Shaping a minibinder against a glutaredoxin

Our target is a glutaredoxin from an unclassified Candidatus Methanoperedenaceae organism, possibly one domain of a larger protein, and we start from a 76-residue helical minibinder. Nothing here has been made or tested, so every structure and binding effect is a computed prediction.

Target: MVSVKLYSAQSCPFCAMARNFFKGAGVEFEDIDMSKDPDAAEEMVRKSGKMLIPQIEIGDTIIVGFDEEAIKRELGIDV

Starting design: PSEEEKLRIGYEVAARIVRRKREKDGYKDLLAAIFAGQSEVFNELRSLLPLSEDETFDLIDKAKAMVVEEYKRQNQ

This is the structural model for those sequences.
């Protein structure tokens, strides 16, 4: 089972889209609120070099933005 | 608008929203405030500049970096 982390904030439409996608696909994920966890925010920026949300970490791969096709490919799902 | 003007506007909007998040909404950590304000910065920049969605996010990324650099300069 590969790990899935969503780096997010409240009042973030693309973050909400990502949450809805994972819930609809039955994908377990850790929802990390960057506005409440500055250490996680620093780590995310260090790893990706981008100060944007959402970011989705699947195993060792980080996807910046809600890229549904990239997420499906990394998770091995066809929908 | 020139690339320089876009960056100036992006910085000014981002800095103002981050300041409000820190002063009014209780986000004492700089990065927390920056991420809490992203949607507000996006909406305001889309209203002020003729940018695509992708161009707006690129400007936001750069504007946030400028806010962080200014914070570092002020706290030397």

The binder meets the target with its second and third helices and the loop before the second. From helix 2, Phe35 rests among the target's Met34, Ala41, Met44, Met51, Leu52 and Ile53, while Gln38 and Ser39 hydrogen-bond to the target's backbone. Helix 3 runs past the target's Phe14 and its loop from Lys50 to Ile53. Each candidate makes one replacement in the best design so far.

The binder's Ala32, early in helix 2, lies against the target's Ser35. What does A32F do to binding? It is predicted to weaken it. The ring reaches the target from Met34 to Pro38, but the binder's Tyr27, Asp29 and Ile34 lose their contacts. Its bulk probably pushes these neighbours away.

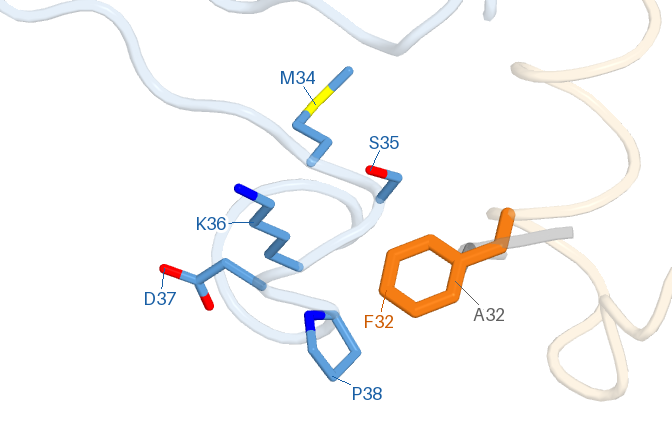
A32F beside the target's Met34 to Pro38, with the old side chain gray, the new one orange and target residues blue. Here and below, any dashes link polar atoms that lie close in one sampled model; the text follows the consensus of the predictions, so the two can differ.

In helix 3, the binder's Ile60 packs against the target's Leu52. How would you characterise the outcome of I60F? Predicted binding is severely impaired. The complex can no longer be modelled with confidence, so we can only suspect that a rigid ring does not fit the space isoleucine fills.

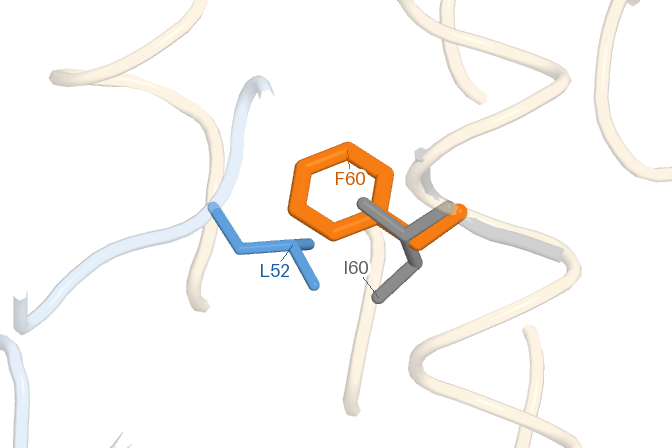
I60F, laid onto the earlier design's pose, with the target's Leu52.

The binder's Glu53, also in helix 3, leans on the target's Phe14. Is E53M worse than the best design so far? No, it is predicted to be about equivalent. Methionine finds no lasting contact, and the binder's Phe35 leaves the target's Leu52. Glutamate's touch on Phe14 seems to contribute little, and we keep the starting design.

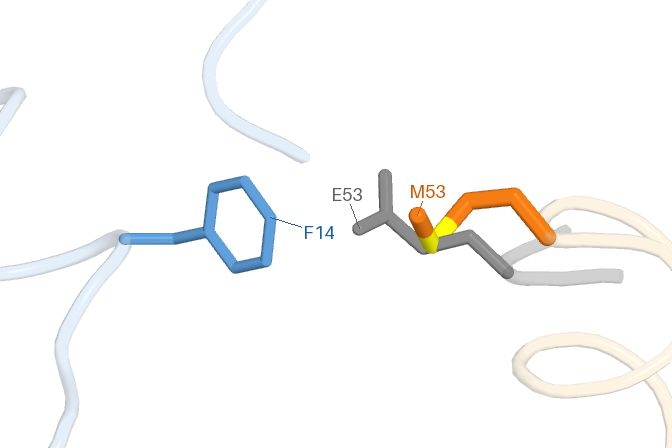
E53M with the target's Phe14.

Further along helix 3, the binder's Ala65 only grazes the target's Met51. What does A65L do? Nothing notable; predicted binding holds steady. Leucine still only grazes Met51, and the binder's Phe35 loses contact with Leu52. The extra hydrophobic surface apparently goes unused, and alanine stays.

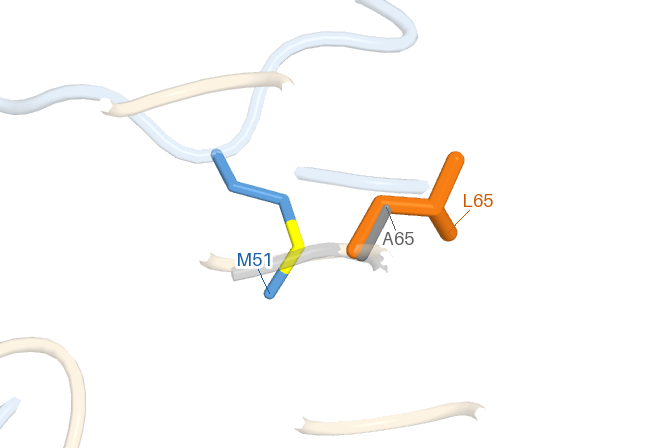
A65L with the target's Met51.

The binder's loop residue Tyr27 touches the target's Ser35. What outcome would you expect from Y27F, which removes its hydroxyl? Predicted binding is essentially unchanged. The ring now meets the target's Glu42, the binder's Lys28 takes over from Asp29 against Pro38, and Phe35 slips off Leu52. This loop seems able to settle in more than one way, and we retain tyrosine.

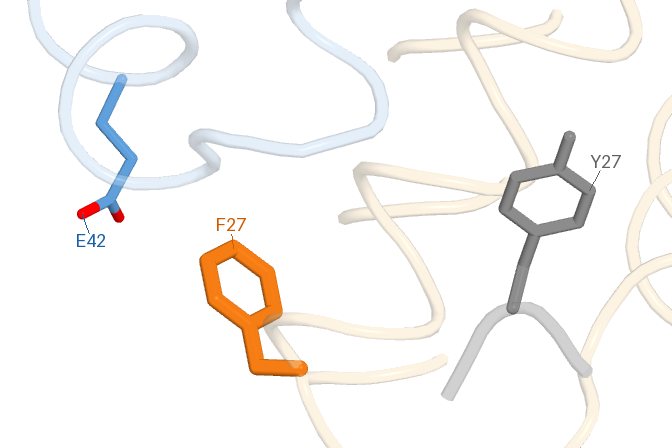
Y27F with the target's Glu42, the old binder laid onto the new pose.

Return to the binder's Ala65, at the fringe of the target's Met51. Is A65N worse than the best design so far? No, it is predicted to bind better, and we carry it forward. Asparagine barely reaches Met51 either, so the contacts do not explain the gain.

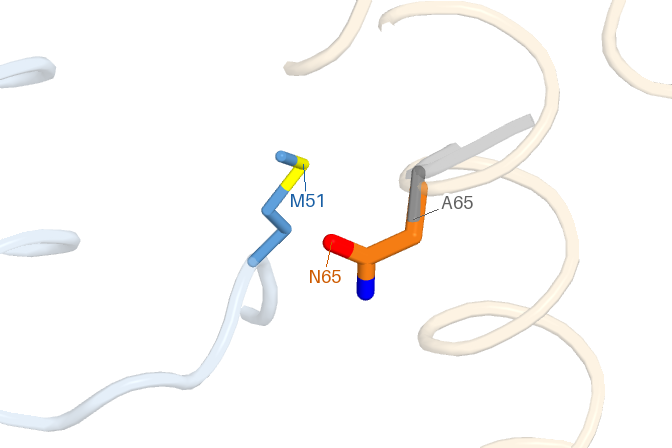
A65N with the target's Met51.

Consider again the binder's Ala32, against the target's Ser35. What does A32P do? It strengthens predicted binding and joins A65N in the best design so far. Proline keeps Ser35 and adds the target's Pro38. A helix can accept proline in its first turn, and this compact ring probably fills the gap without the crowding that phenylalanine brings.

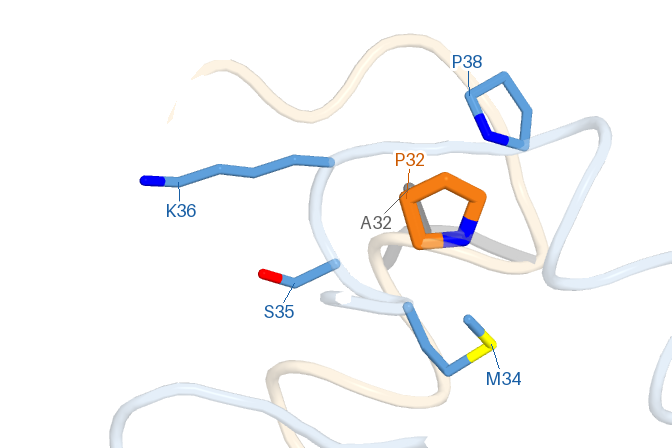
A32P with the target's Met34, Ser35, Lys36 and Pro38.

The binder's Phe35 now touches the target's Met34, Ala41, Met44, Val45 and Met51 to Ile53. How would you describe binding after F35Y? It is predicted to be badly impaired. Tyrosine hydrogen-bonds to the backbone of Met51 but loses Ala41, Met44, Val45 and Leu52. The binder's Ile34 gains contact with Met51, while its Asp61 loses a salt bridge to the target's Lys50. The hydrophobic pocket probably cannot house a hydroxyl, so the ring shifts.

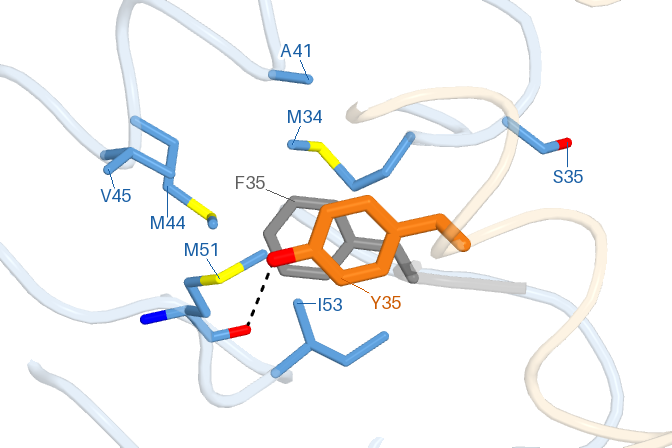
F35Y with the target's Met34, Ser35, Ala41, Met44, Val45, Met51 and Ile53.

In helix 2, the binder's Gln38 lies against the target's Ile53 and hydrogen-bonds to its backbone. Is Q38G worse than the best design so far? Yes, it is predicted to be worse. Glycine makes no steady contact, and the binder's Phe35 loses Val45 and Leu52, though Ile34 gains Met51. The missing hydrogen bond is a likely cause, and glycine may also loosen the helix.

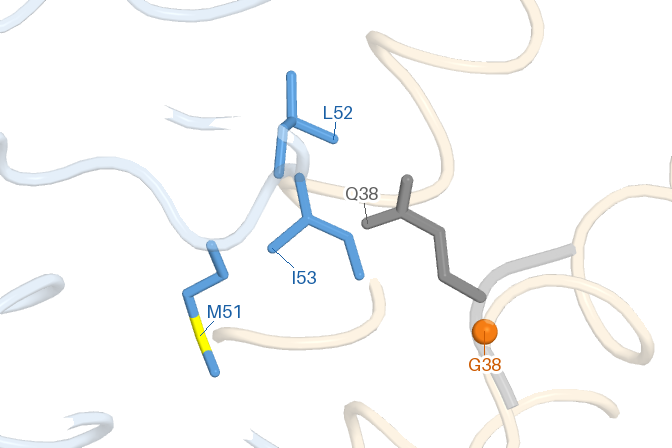
Q38G with the target's Met51, Leu52 and Ile53.

The binder's Val68, in helix 3, packs against the target's Met51. What does V68S do? It weakens predicted binding. Serine hardly reaches Met51, which suggests that the methionine benefits from a nonpolar cover that a small polar side chain cannot give.

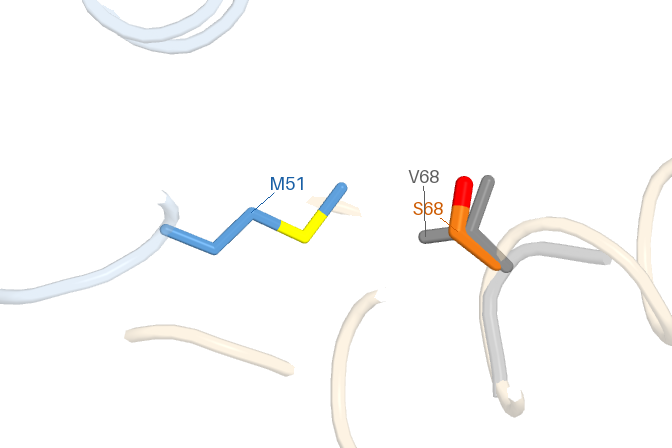
V68S with the target's Met51.

Early in helix 2, the binder's Leu31 rests on the target's Ala41 and Glu42. How would you characterise L31I? Predicted binding is impaired. Isoleucine only brushes Ala41, the binder's Asp29 leaves Pro38, and Phe35 leaves Val45. The two side chains are isomers, but isoleucine branches nearer the backbone, probably the wrong shape to reach this target helix.

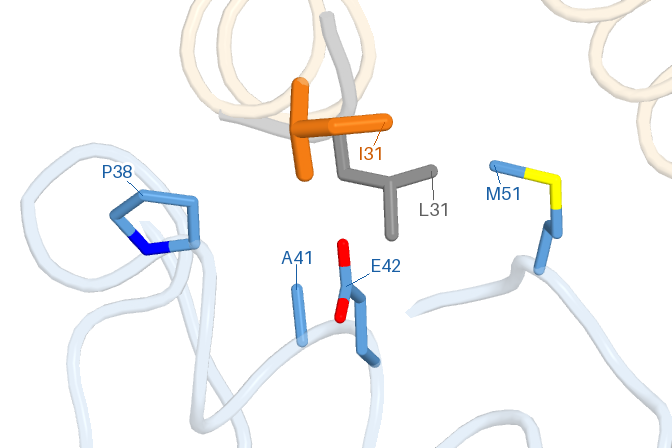
L31I with the target's Pro38, Ala41, Glu42 and Met51.

In helix 3, the binder's Asp61 forms a salt bridge with the target's Lys50, hydrogen-bonds to the backbone of Met51 and touches Leu52. Is D61W worse than the best design so far? Yes, it is predicted to be far worse. Tryptophan lies against Lys50 and Leu52 but makes neither polar interaction, and packing alone apparently cannot replace them.

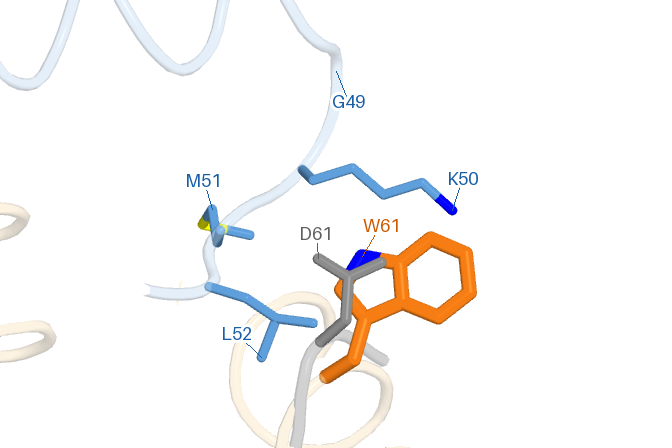
D61W with the target's Gly49 to Leu52.

What, then, does D61E do, lengthening that same aspartate beside Lys50 and Met51 while keeping its charge? It is predicted to weaken binding. Glutamate keeps the backbone hydrogen bond and touches Lys50 and Leu52, but the salt bridge is gone. Aspartate's shorter reach seems to place the charge where it can serve both partners.

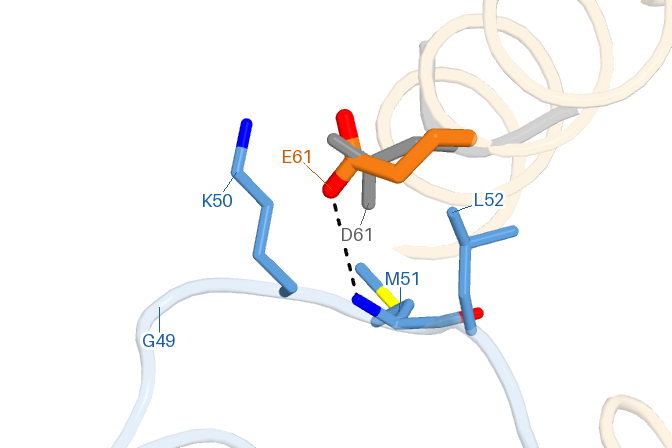
D61E with the target's Gly49 to Leu52.

Back at the binder's Glu53, against the target's Phe14, what outcome would you expect from E53Q? Predicted binding is about unchanged. Glutamine still touches Phe14. Together with the methionine result, this suggests the charge matters little here, and glutamate stays.

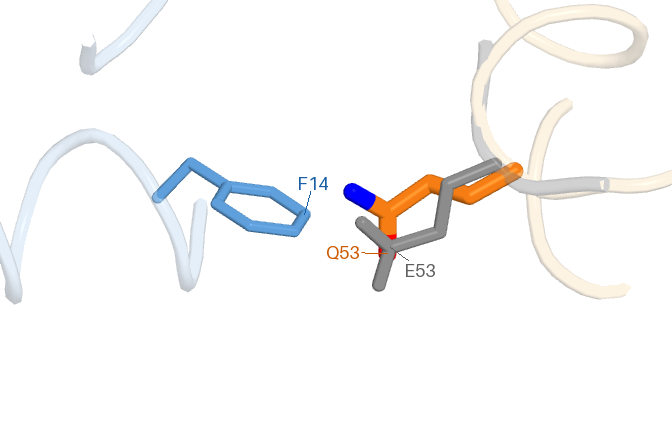
E53Q with the target's Phe14.

The binder's Lys64, in helix 3, packs against the target's Met51 and hydrogen-bonds to its backbone. Is K64Q worse than the best design so far? No, predicted binding improves, and we adopt it. Glutamine keeps both interactions, while the binder's Leu31, Gln38 and Phe42 gain contacts with the target's Met51, Leu52 and Phe14, respectively. A shorter, neutral donor may let the helices settle closer, especially near the positively charged Lys50.

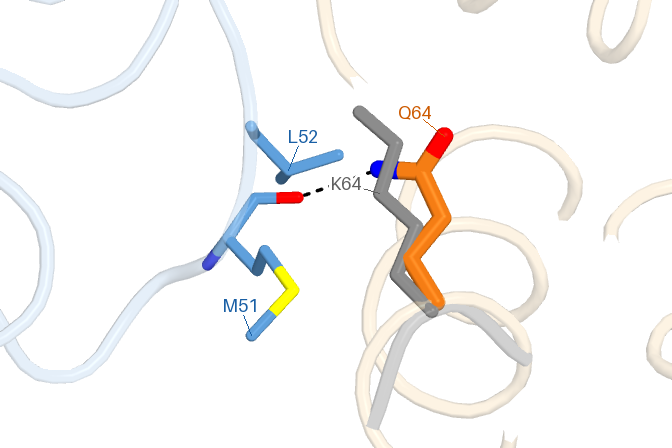
K64Q with the target's Met51 and Leu52.

In helix 2, the binder's Ala36 just brushes the target's Ser35. What does A36L do? It weakens predicted binding. Leucine packs against Ser35, but the binder's Tyr27 loses its contact there. A larger hydrophobic group seems to crowd this polar edge.

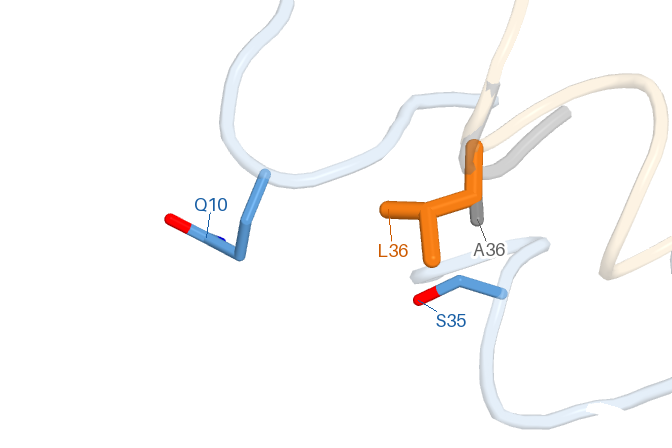
A36L with the target's Gln10 and Ser35.

The binder's Asn65 sits barely within reach of the target's Met51. How would you characterise N65F? Predicted binding is about the same, so asparagine stays. The ring touches the target's Val45, Gly49, Lys50 and Met51, yet the wider contact brings no clear advantage.

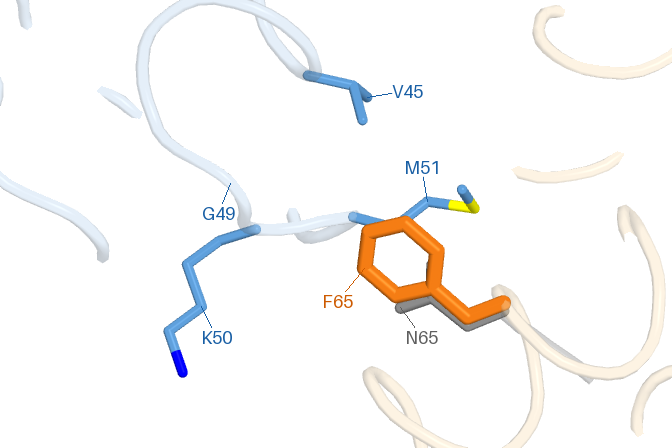
N65F with the target's Val45, Gly49, Lys50 and Met51.

The best design overall carries A32P, K64Q and A65N. It is predicted to bind far better than the starting design, and its interface is modelled with confidence.

Final design: PSEEEKLRIGYEVAARIVRRKREKDGYKDLLPAIFAGQSEVFNELRSLLPLSEDETFDLIDKAQNMVVEEYKRQNQ

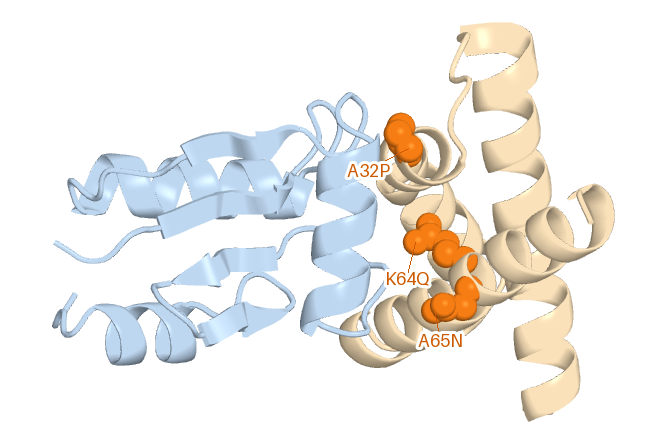
The final complex, with the target pale blue, the binder pale orange and the side chains that differ from the start as orange spheres.

So what does this target want? The predictions favor a hydrophobic core built on the binder's Phe35, in the pocket between the target's Met34, its Ala41 to Val45 stretch and its Met51 to Ile53 loop. Around it they favor aliphatic side chains of matching shape: Leu31 against Ala41 and Glu42, Ile60 against Leu52, and Val68 over Met51.

They also favor precise polar partners for that target loop: the binder's Gln38 for the backbone of Ile53, the short acid Asp61 for Lys50 and the backbone of Met51, and the neutral Gln64 for that same backbone. Beside the target's Ser35, compact residues fare best, with proline at binder position 32 and alanine at 36. Binder positions 27 and 53 tolerate the replacements tried, and at 65 asparagine helps for unclear reasons, with phenylalanine doing about as well.

The predictions argue against a hydroxyl on the ring at 35, aromatic bulk at 32, 60 or 61, a longer acid at 61, isoleucine at 31, leucine at 36, and trimming 38 or 68 until they lose touch with the target. A replacement that touches more of the target deserves a second look at what its neighbours lose.